Biochemist: The target is endoribonuclease YbeY from Lentisphaera, or possibly one domain of it.

Target sequence: MNISIQSDTDKYTLAETKHIEDIALYLCDHWGLSKKHCSLNISFTDDAGIEPVNVQFLQHEGATDVISFDYLDDYEEEFADEDDPFVLGELLISLETAQSQAQTYDSSFNDEALLYVAHGILHLCGFDDHQEDDIKAMRDAEAQSMKLIKEHFPNARIIA

The starting design is a 90-residue minibinder: SLARKRLMARIAYRILKYLIRRLRRLKRRGDDDDDDEDEIEEVIKDLRKVFPIFREVIEELVEEIDGEEAEELEEMLEEVEEEVEEVINN

Predicted starting complex, target first:
């Protein structure tokens, strides 16, 4: 399974791409998302970048923190190709929202960005945050993901 | 900005490729199931909604970007347009 990282904002500098790929791949492997000859795309942007996507493709208003596009229904292992990996999903993450939320809660910007990556991956794994029981399960999975990231990657970073 | 237009183009492209593959799969197996016919019509509706967005963003990018990248974007647009027409009409 491949992770493709894109920086779609000039406001922030990402850590080394390979480092972010390794973190995301670790989470995908841990939660059982990894499949043969597939790829997950992760795009880091700002509020102005994520807002048109939210409005035009999801018919929601304004900017948001994380958008997940789930293509898993279309995965067929027999059509998976090493040279043309199947994109099983796309995550869009607003680093501007992550920064503002970190300031609001007096917490680390980098930890908030890591949490958004984990949150997006967990959505693709079938976790949900709309109903009370689902919210609890999502928060527990997020906490476990953050613990595992910090244990396996002692200097885990999204932000340079 | 160019970065935002590139993001929009990339997302629209991924959505279109997903919808095209989904429609091909539904048409390959869907003759025996009424639910597949309704789903086929919903996918076609989504293709017709998303493709104009993709075209517009590519055309804007090509006006701002020079050389090989602009040519690659134009080729990508032509390829996707042909695929959309083929999968809808086939």
């Amino acid at each position: 399974m491949n992770i493709s990282i894109q920086s779609d904002t000039d406001k922030y500098t990402l850590a080394e791409t390979k480092h972010i790929e390794d973190i995301a791949l670790y989470l995908c492997d841990h939660w059982g998302l990894s499949k043969k000859h597939c790829s997950l795309n992760i795009s880091f942007t700002d509020d102005a970048g994520i807002e048109p996507v939210n409005v035009q493709f999801l018919q929601h208003e304004g900017a948001t923190d994380v958008i997940s596009f789930d293509y898993l229904d279309d995965y067929e292992e027999e059509f998976a190709d090493e040279d043309d990996p199947f994109v099983l999903g796309e995550l869009l993450i607003s680093l501007e929202t992550a920064q503002s939320q970190a300031q609001t809660y007096d917490s680390s910007f980098n930890d908030e960005a890591l949490l958004y990556v984990a949150h997006g991956i967990l959505h693709l794994c079938g976790f949900d945050d709309h109903q009370e029981d689902d919210i609890k399960a999502m928060r527990d999975a997020e906490a476990q993901s953050m613990k595992l990231i910090k244990e396996h990657f002692p200097n885990a970073r999204i932000i340079a | 900005s160019l970065a935002r237009k590139r993001l929009m183009a990339r997302i629209a492209y991924r959505i279109l490729k997903y919808l095209i593959r989904r429609l091909r799969r539904l048409k390959r197996r869907g003759d025996d199931d009424d639910d597949d016919e309704d789903e086929i019509e919903e996918v076609i509706k989504d293709l017709r909604k998303v493709f104009p967005i993709f075209r517009e963003v590519i055309e804007e990018l090509v006006e701002e970007i020079d050389g090989e990248e602009a040519e690659e974007l134009e080729e990508m647009l032509e390829e996707v347009e042909e695929e959309v027409e083929e999968v809808i009409n086939n």

What is the site like?

Structural biologist: Target residues V53, F57, F69 and L92 offer a hydrophobic patch, with acidic D8 and D46 toward one end and D74 and E76 toward the other. The binder lays its first helix along this surface, helped by V50 and I53 from its second. All the structures and binding changes here are computed, not measured.

Biochemist: Would editing the binder to L7Q with I11M make a stronger or weaker candidate?

Structural biologist: Far weaker, the prediction suggests. Binder L7 rests against target D8, T45, G49 and L92, and I11 against F57, F69, E90 and L92. The variant cannot be placed reliably, perhaps because a polar amide and a more flexible chain fit this patch poorly.

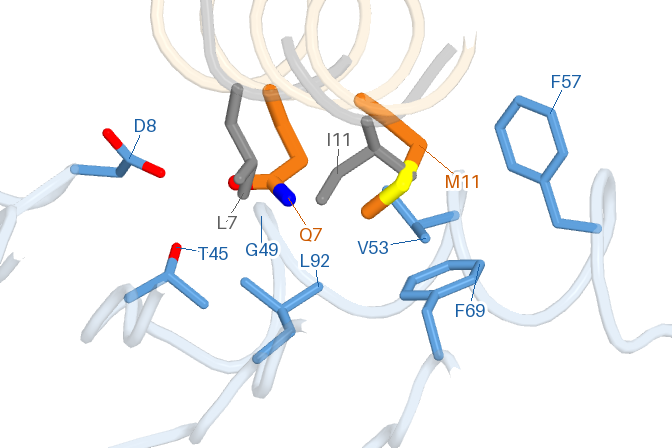
L7Q and I11M near target T45, F57, F69 and L92, with old side chains gray, new ones orange and target residues blue. Here and below, any dashes link polar atoms that lie close in one sampled model; the description keeps to bonds found in a majority of the models.

Biochemist: How does R10K with Y18F compare with the starting design?

Structural biologist: It is predicted to bind about equally, so the start stays. F18 keeps tyrosine's contacts with target Y71 and D74, suggesting the hydroxyl is dispensable. K10 gives up a salt bridge to target D8 and a hydrogen bond to S43, but binder R4 now pairs with D8, possibly compensating.

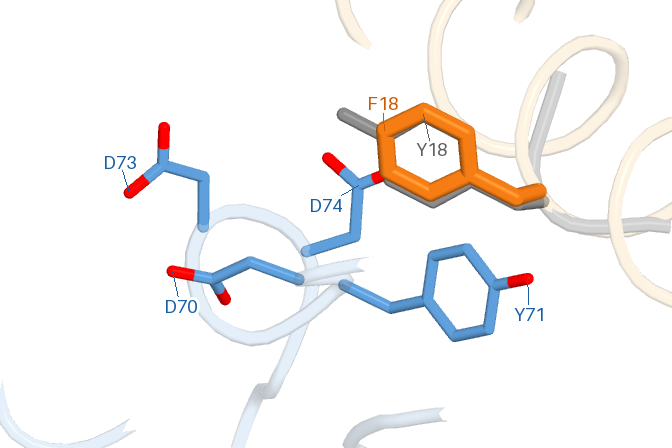
Y18F beside target Y71 and D74.

Biochemist: Does L7S with R10K lose affinity?

Structural biologist: Yes, a great deal, as modelled. S7 makes no lasting contact, K10 only grazes target D8, and the binder shifts, pulling I11 off target F57 and E90. Since R10K was tolerated alongside Y18F, the small, polar serine is the likelier cause.

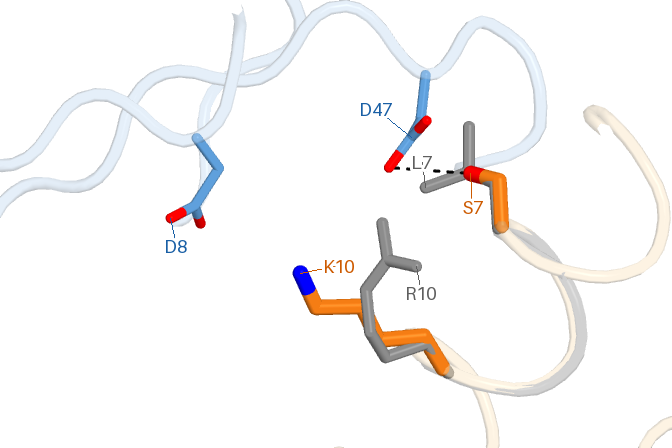
L7S and R10K with target D8 and D47, the old binder overlaid on the new pose.

Biochemist: Is R22V with R25F likely to gain or lose affinity?

Structural biologist: It is expected to lose some. Position 22 is marginal before and after, but F25 trades a salt bridge with target D74 for a glancing contact with E76. This acidic stretch probably prefers a positive charge.

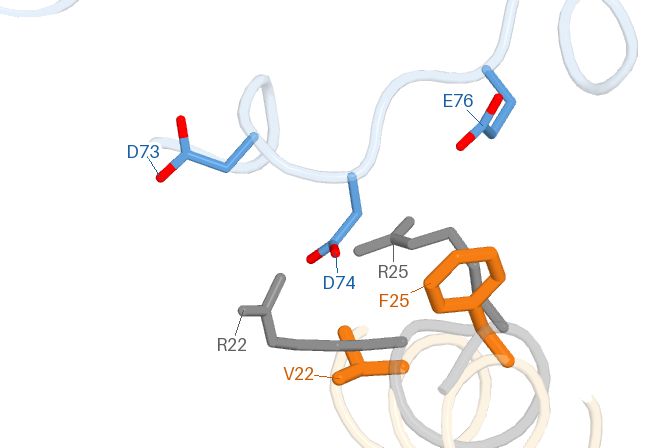
R22V and R25F near target D73, D74 and E76.

Biochemist: How would L7R with I53L change the interaction?

Structural biologist: It would weaken it sharply, by prediction, leaving the binder's position uncertain. Arginine brings length and charge to leucine's partly nonpolar seat, though reshaping binder I53, which meets target Q56 and F57, may also matter.

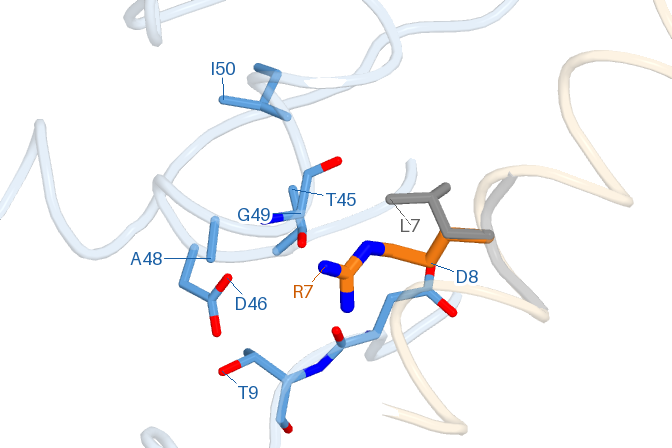
L7R near target D8, T45 and G49, the variant overlaid on the earlier design's pose.

Biochemist: Is L7T with I11F a stronger or weaker candidate?

Structural biologist: Much weaker in the model, with no dependable placement. Threonine may be too short to reach target L92, while phenylalanine may crowd F69.

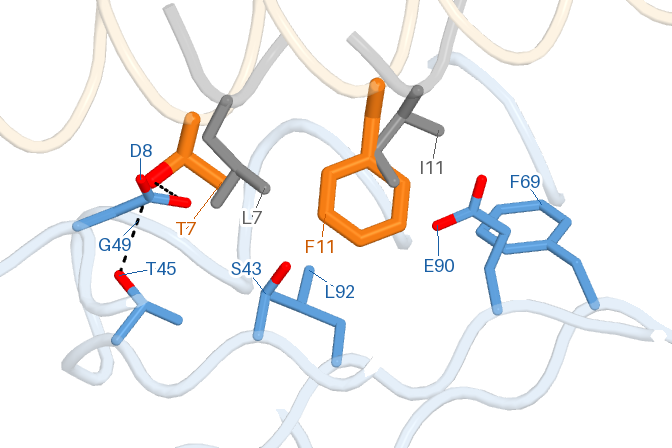
L7T and I11F among target T45, F69, E90 and L92.

Biochemist: How does A12I with R22Y compare?

Structural biologist: Predicted binding is far weaker, and the docking is unresolved. Binder R22 only skims target D73 and D74, whereas A12 sits against F57, where isoleucine plausibly lacks room.

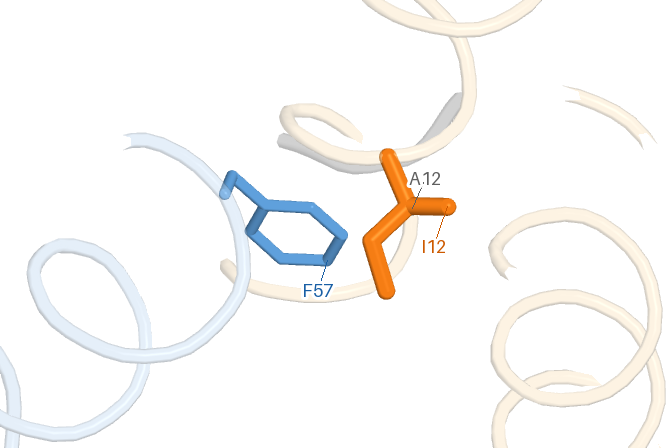
A12I beside target F57.

Biochemist: Does L7V with R14I lose affinity?

Structural biologist: Yes, the computed loss is large. V7 retains only target D8, while position 14 swaps target Y71 and V87 for F69 and E90. Binder M8 also loses target V53, and V50 loses F57. Hydrophobicity alone seems insufficient at position 7 without leucine's reach.

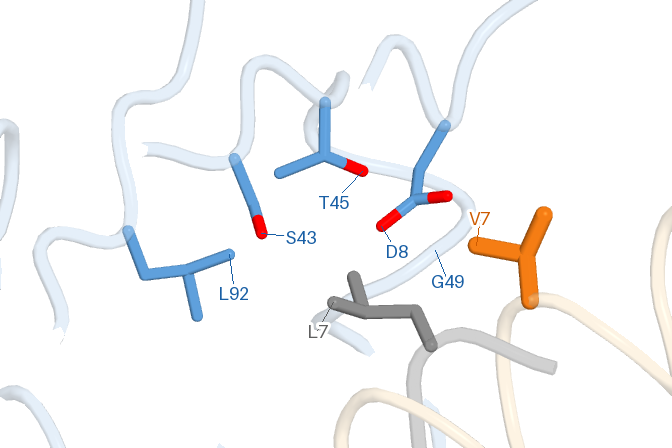
L7V near target D8, T45, G49 and L92.

Biochemist: Should L7E with K49H gain or lose?

Structural biologist: It is predicted to lose heavily, with no trustworthy arrangement. Binder K49 merely brushes target Q56 and Q59, so I suspect the glutamate, which would bring negative charge near target D8.

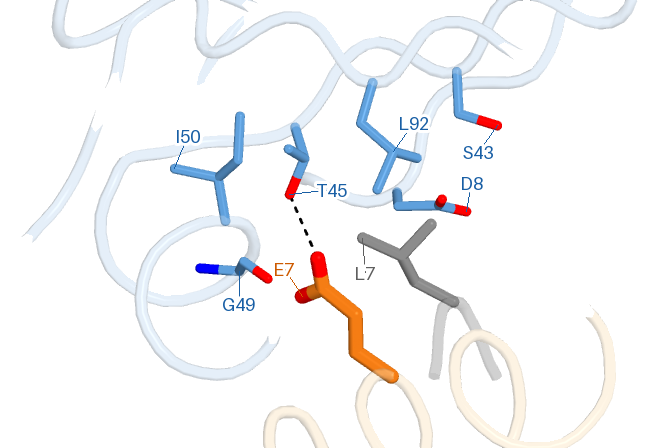
L7E near target D8, T45 and L92.

Biochemist: What would Y18H with R21Y do to the interaction?

Structural biologist: Strengthen it, the model says, making this the best design so far. H18 keeps target Y71 and D74 and adds a hydrogen bond to D74. Y21 gives up arginine's salt bridge to D74 but still touches it and F86, and hydrogen-bonds to E76. Binder R22 now bridges to D74, and R25 bonds to the D73 backbone. This richer polar network may explain the gain, though neither edit is isolated.

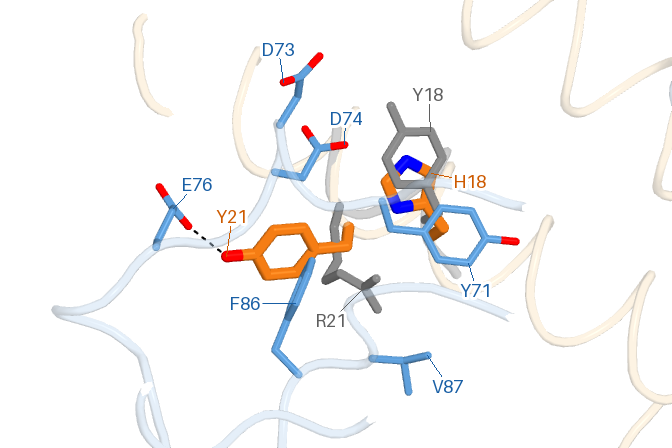
Y18H and R21Y among target Y71, D74, E76 and F86.

Biochemist: With those edits carried forward, is L7Q with M8L stronger or weaker?

Structural biologist: Weaker, by prediction. Q7 hydrogen-bonds to target T45 and the G49 backbone but loses L92. Binder M8 lay across target P52, V53, Q56 and F57, whereas L8 hardly reaches that surface. The new bonds apparently cannot repay the lost packing.

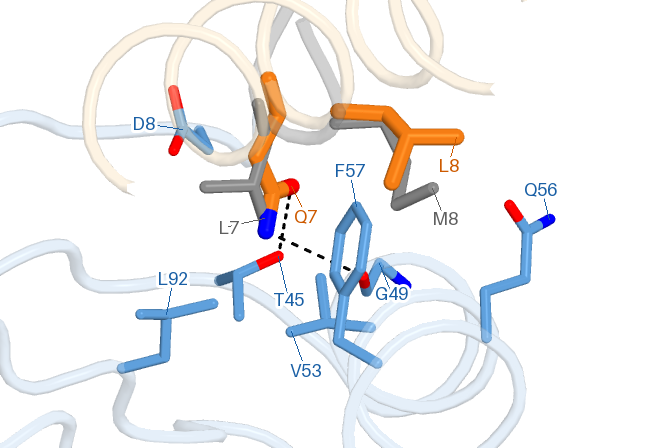
L7Q and M8L near target T45, G49, V53 and F57.

Biochemist: How does I11R with R25N compare with the best design so far?

Structural biologist: Its modelled binding is much weaker, and no convincing complex emerges. Arginine would put charge among target V53, F57, F69 and L92, while asparagine cannot keep R25's salt bridge to D74. Either could be costly.

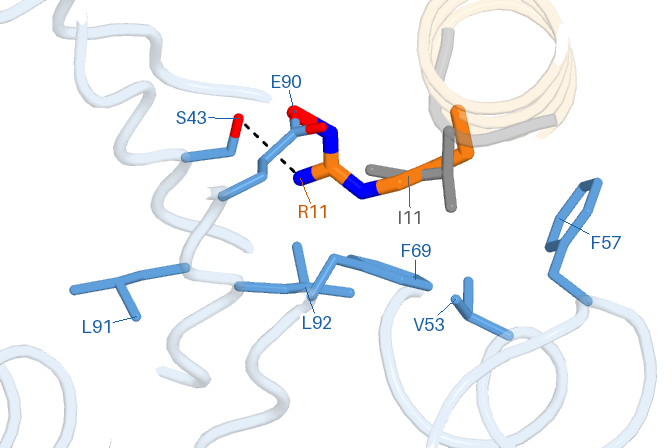
I11R among target V53, F57, F69 and L92.

Biochemist: Does R14M with R22Y lose affinity?

Structural biologist: Yes, a loss is predicted. M14 keeps target V87 but loses Y71. Y22 forfeits the salt bridge to target D74, and binder H18 also loses packing there, so the polar network probably suffers.

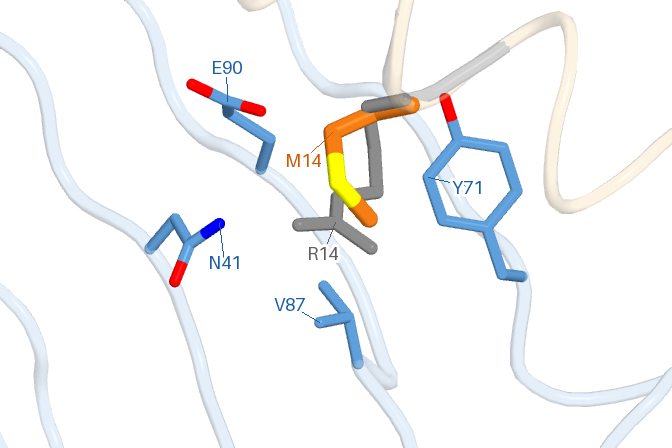
R14M near target Y71, V87 and E90.

Biochemist: Is R22N with I53F likely to gain or lose?

Structural biologist: To lose, in the model. F53 keeps target F57 and adds Q56, but neutral N22 cannot form the D74 salt bridge, and binder Y21 loses its hydrogen bond to E76. That again hints that R22's charge matters here.

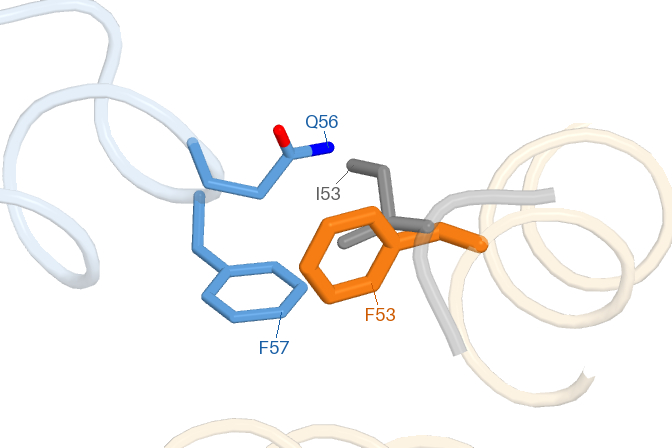
I53F beside target Q56 and F57.

Biochemist: How would R4H with R14G change the interaction?

Structural biologist: It is predicted to strengthen it, giving a new best design so far. H4 keeps arginine's contacts with target A48 and G49 and also nestles against D46, hydrogen-bonding to it. G14 largely gives up target Y71 and V87, so that arginine is apparently not essential. The contacts suggest no benefit from glycine, but the two edits cannot be separated.

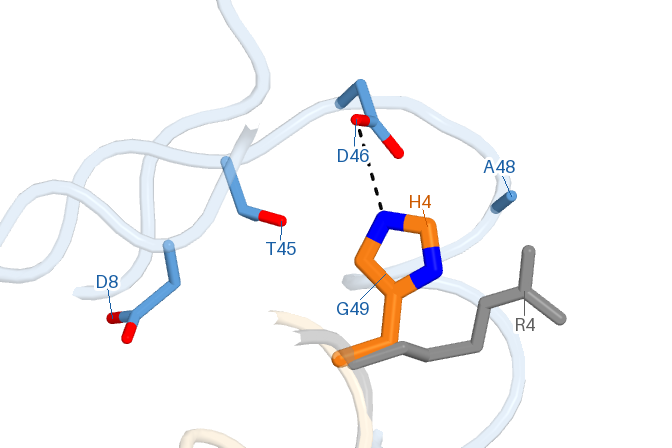
R4H near target D46, A48 and G49.

Biochemist: On that background, is L7K with H18V stronger or weaker?

Structural biologist: Far weaker, as computed, with no settled binding mode. Lysine puts charge into leucine's seat by target L92, and valine cannot make histidine's hydrogen bond to D74.

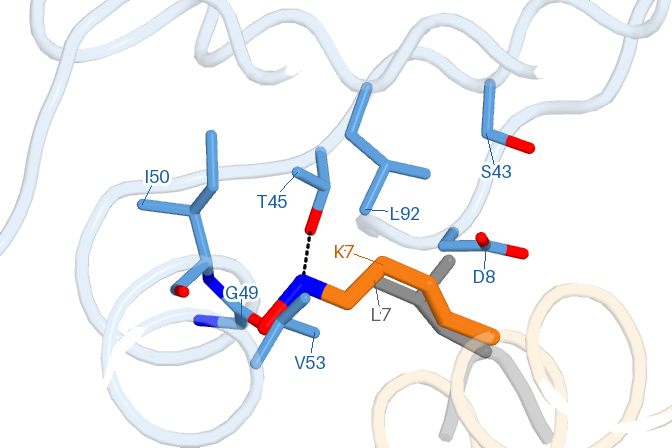
L7K near target D8, T45, G49 and L92.

Biochemist: Which design is best overall?

Structural biologist: The one carrying R4H, R14G, Y18H and R21Y. It is predicted to bind far better than the start, with a confidently modelled interface.

Final sequence: SLAHKRLMARIAYGILKHLIYRLRRLKRRGDDDDDDEDEIEEVIKDLRKVFPIFREVIEELVEEIDGEEAEELEEMLEEVEEEVEEVINN

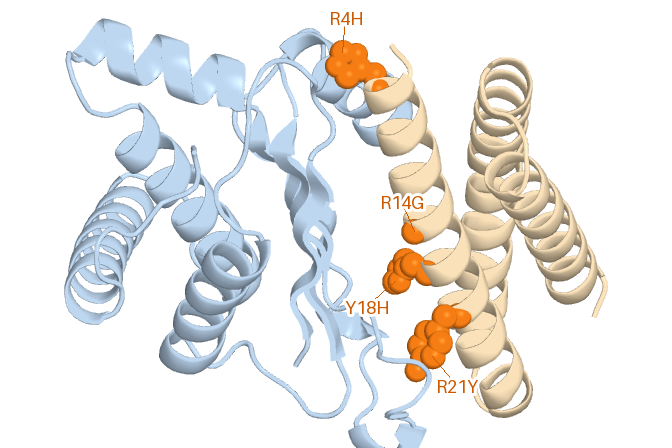
The final complex, target pale blue and binder pale orange, with side chains that differ from the start as orange spheres.

Biochemist: What does this target want from a binder?

Structural biologist: The predictions favor a nonpolar core of binder L7, M8, I11 and I15, supported by V50 and I53, covering target V53, F57, F69 and L92. Around it they favor hydrogen-bonding rings: H4 at target D46, H18 at D74 and Y21 at E76. Binder R22 and R25 supply positive charge for target D74, as R28 does for E76, while R10 pairs with D8 but appears replaceable by lysine.

Because edits came in pairs, individual blame is inferred, but every design replacing L7 or I11 fares worse. The predictions argue against shortening those side chains or making them polar or charged, adding bulk at A12, and removing the positive charges facing target D74 at binder positions 22 and 25.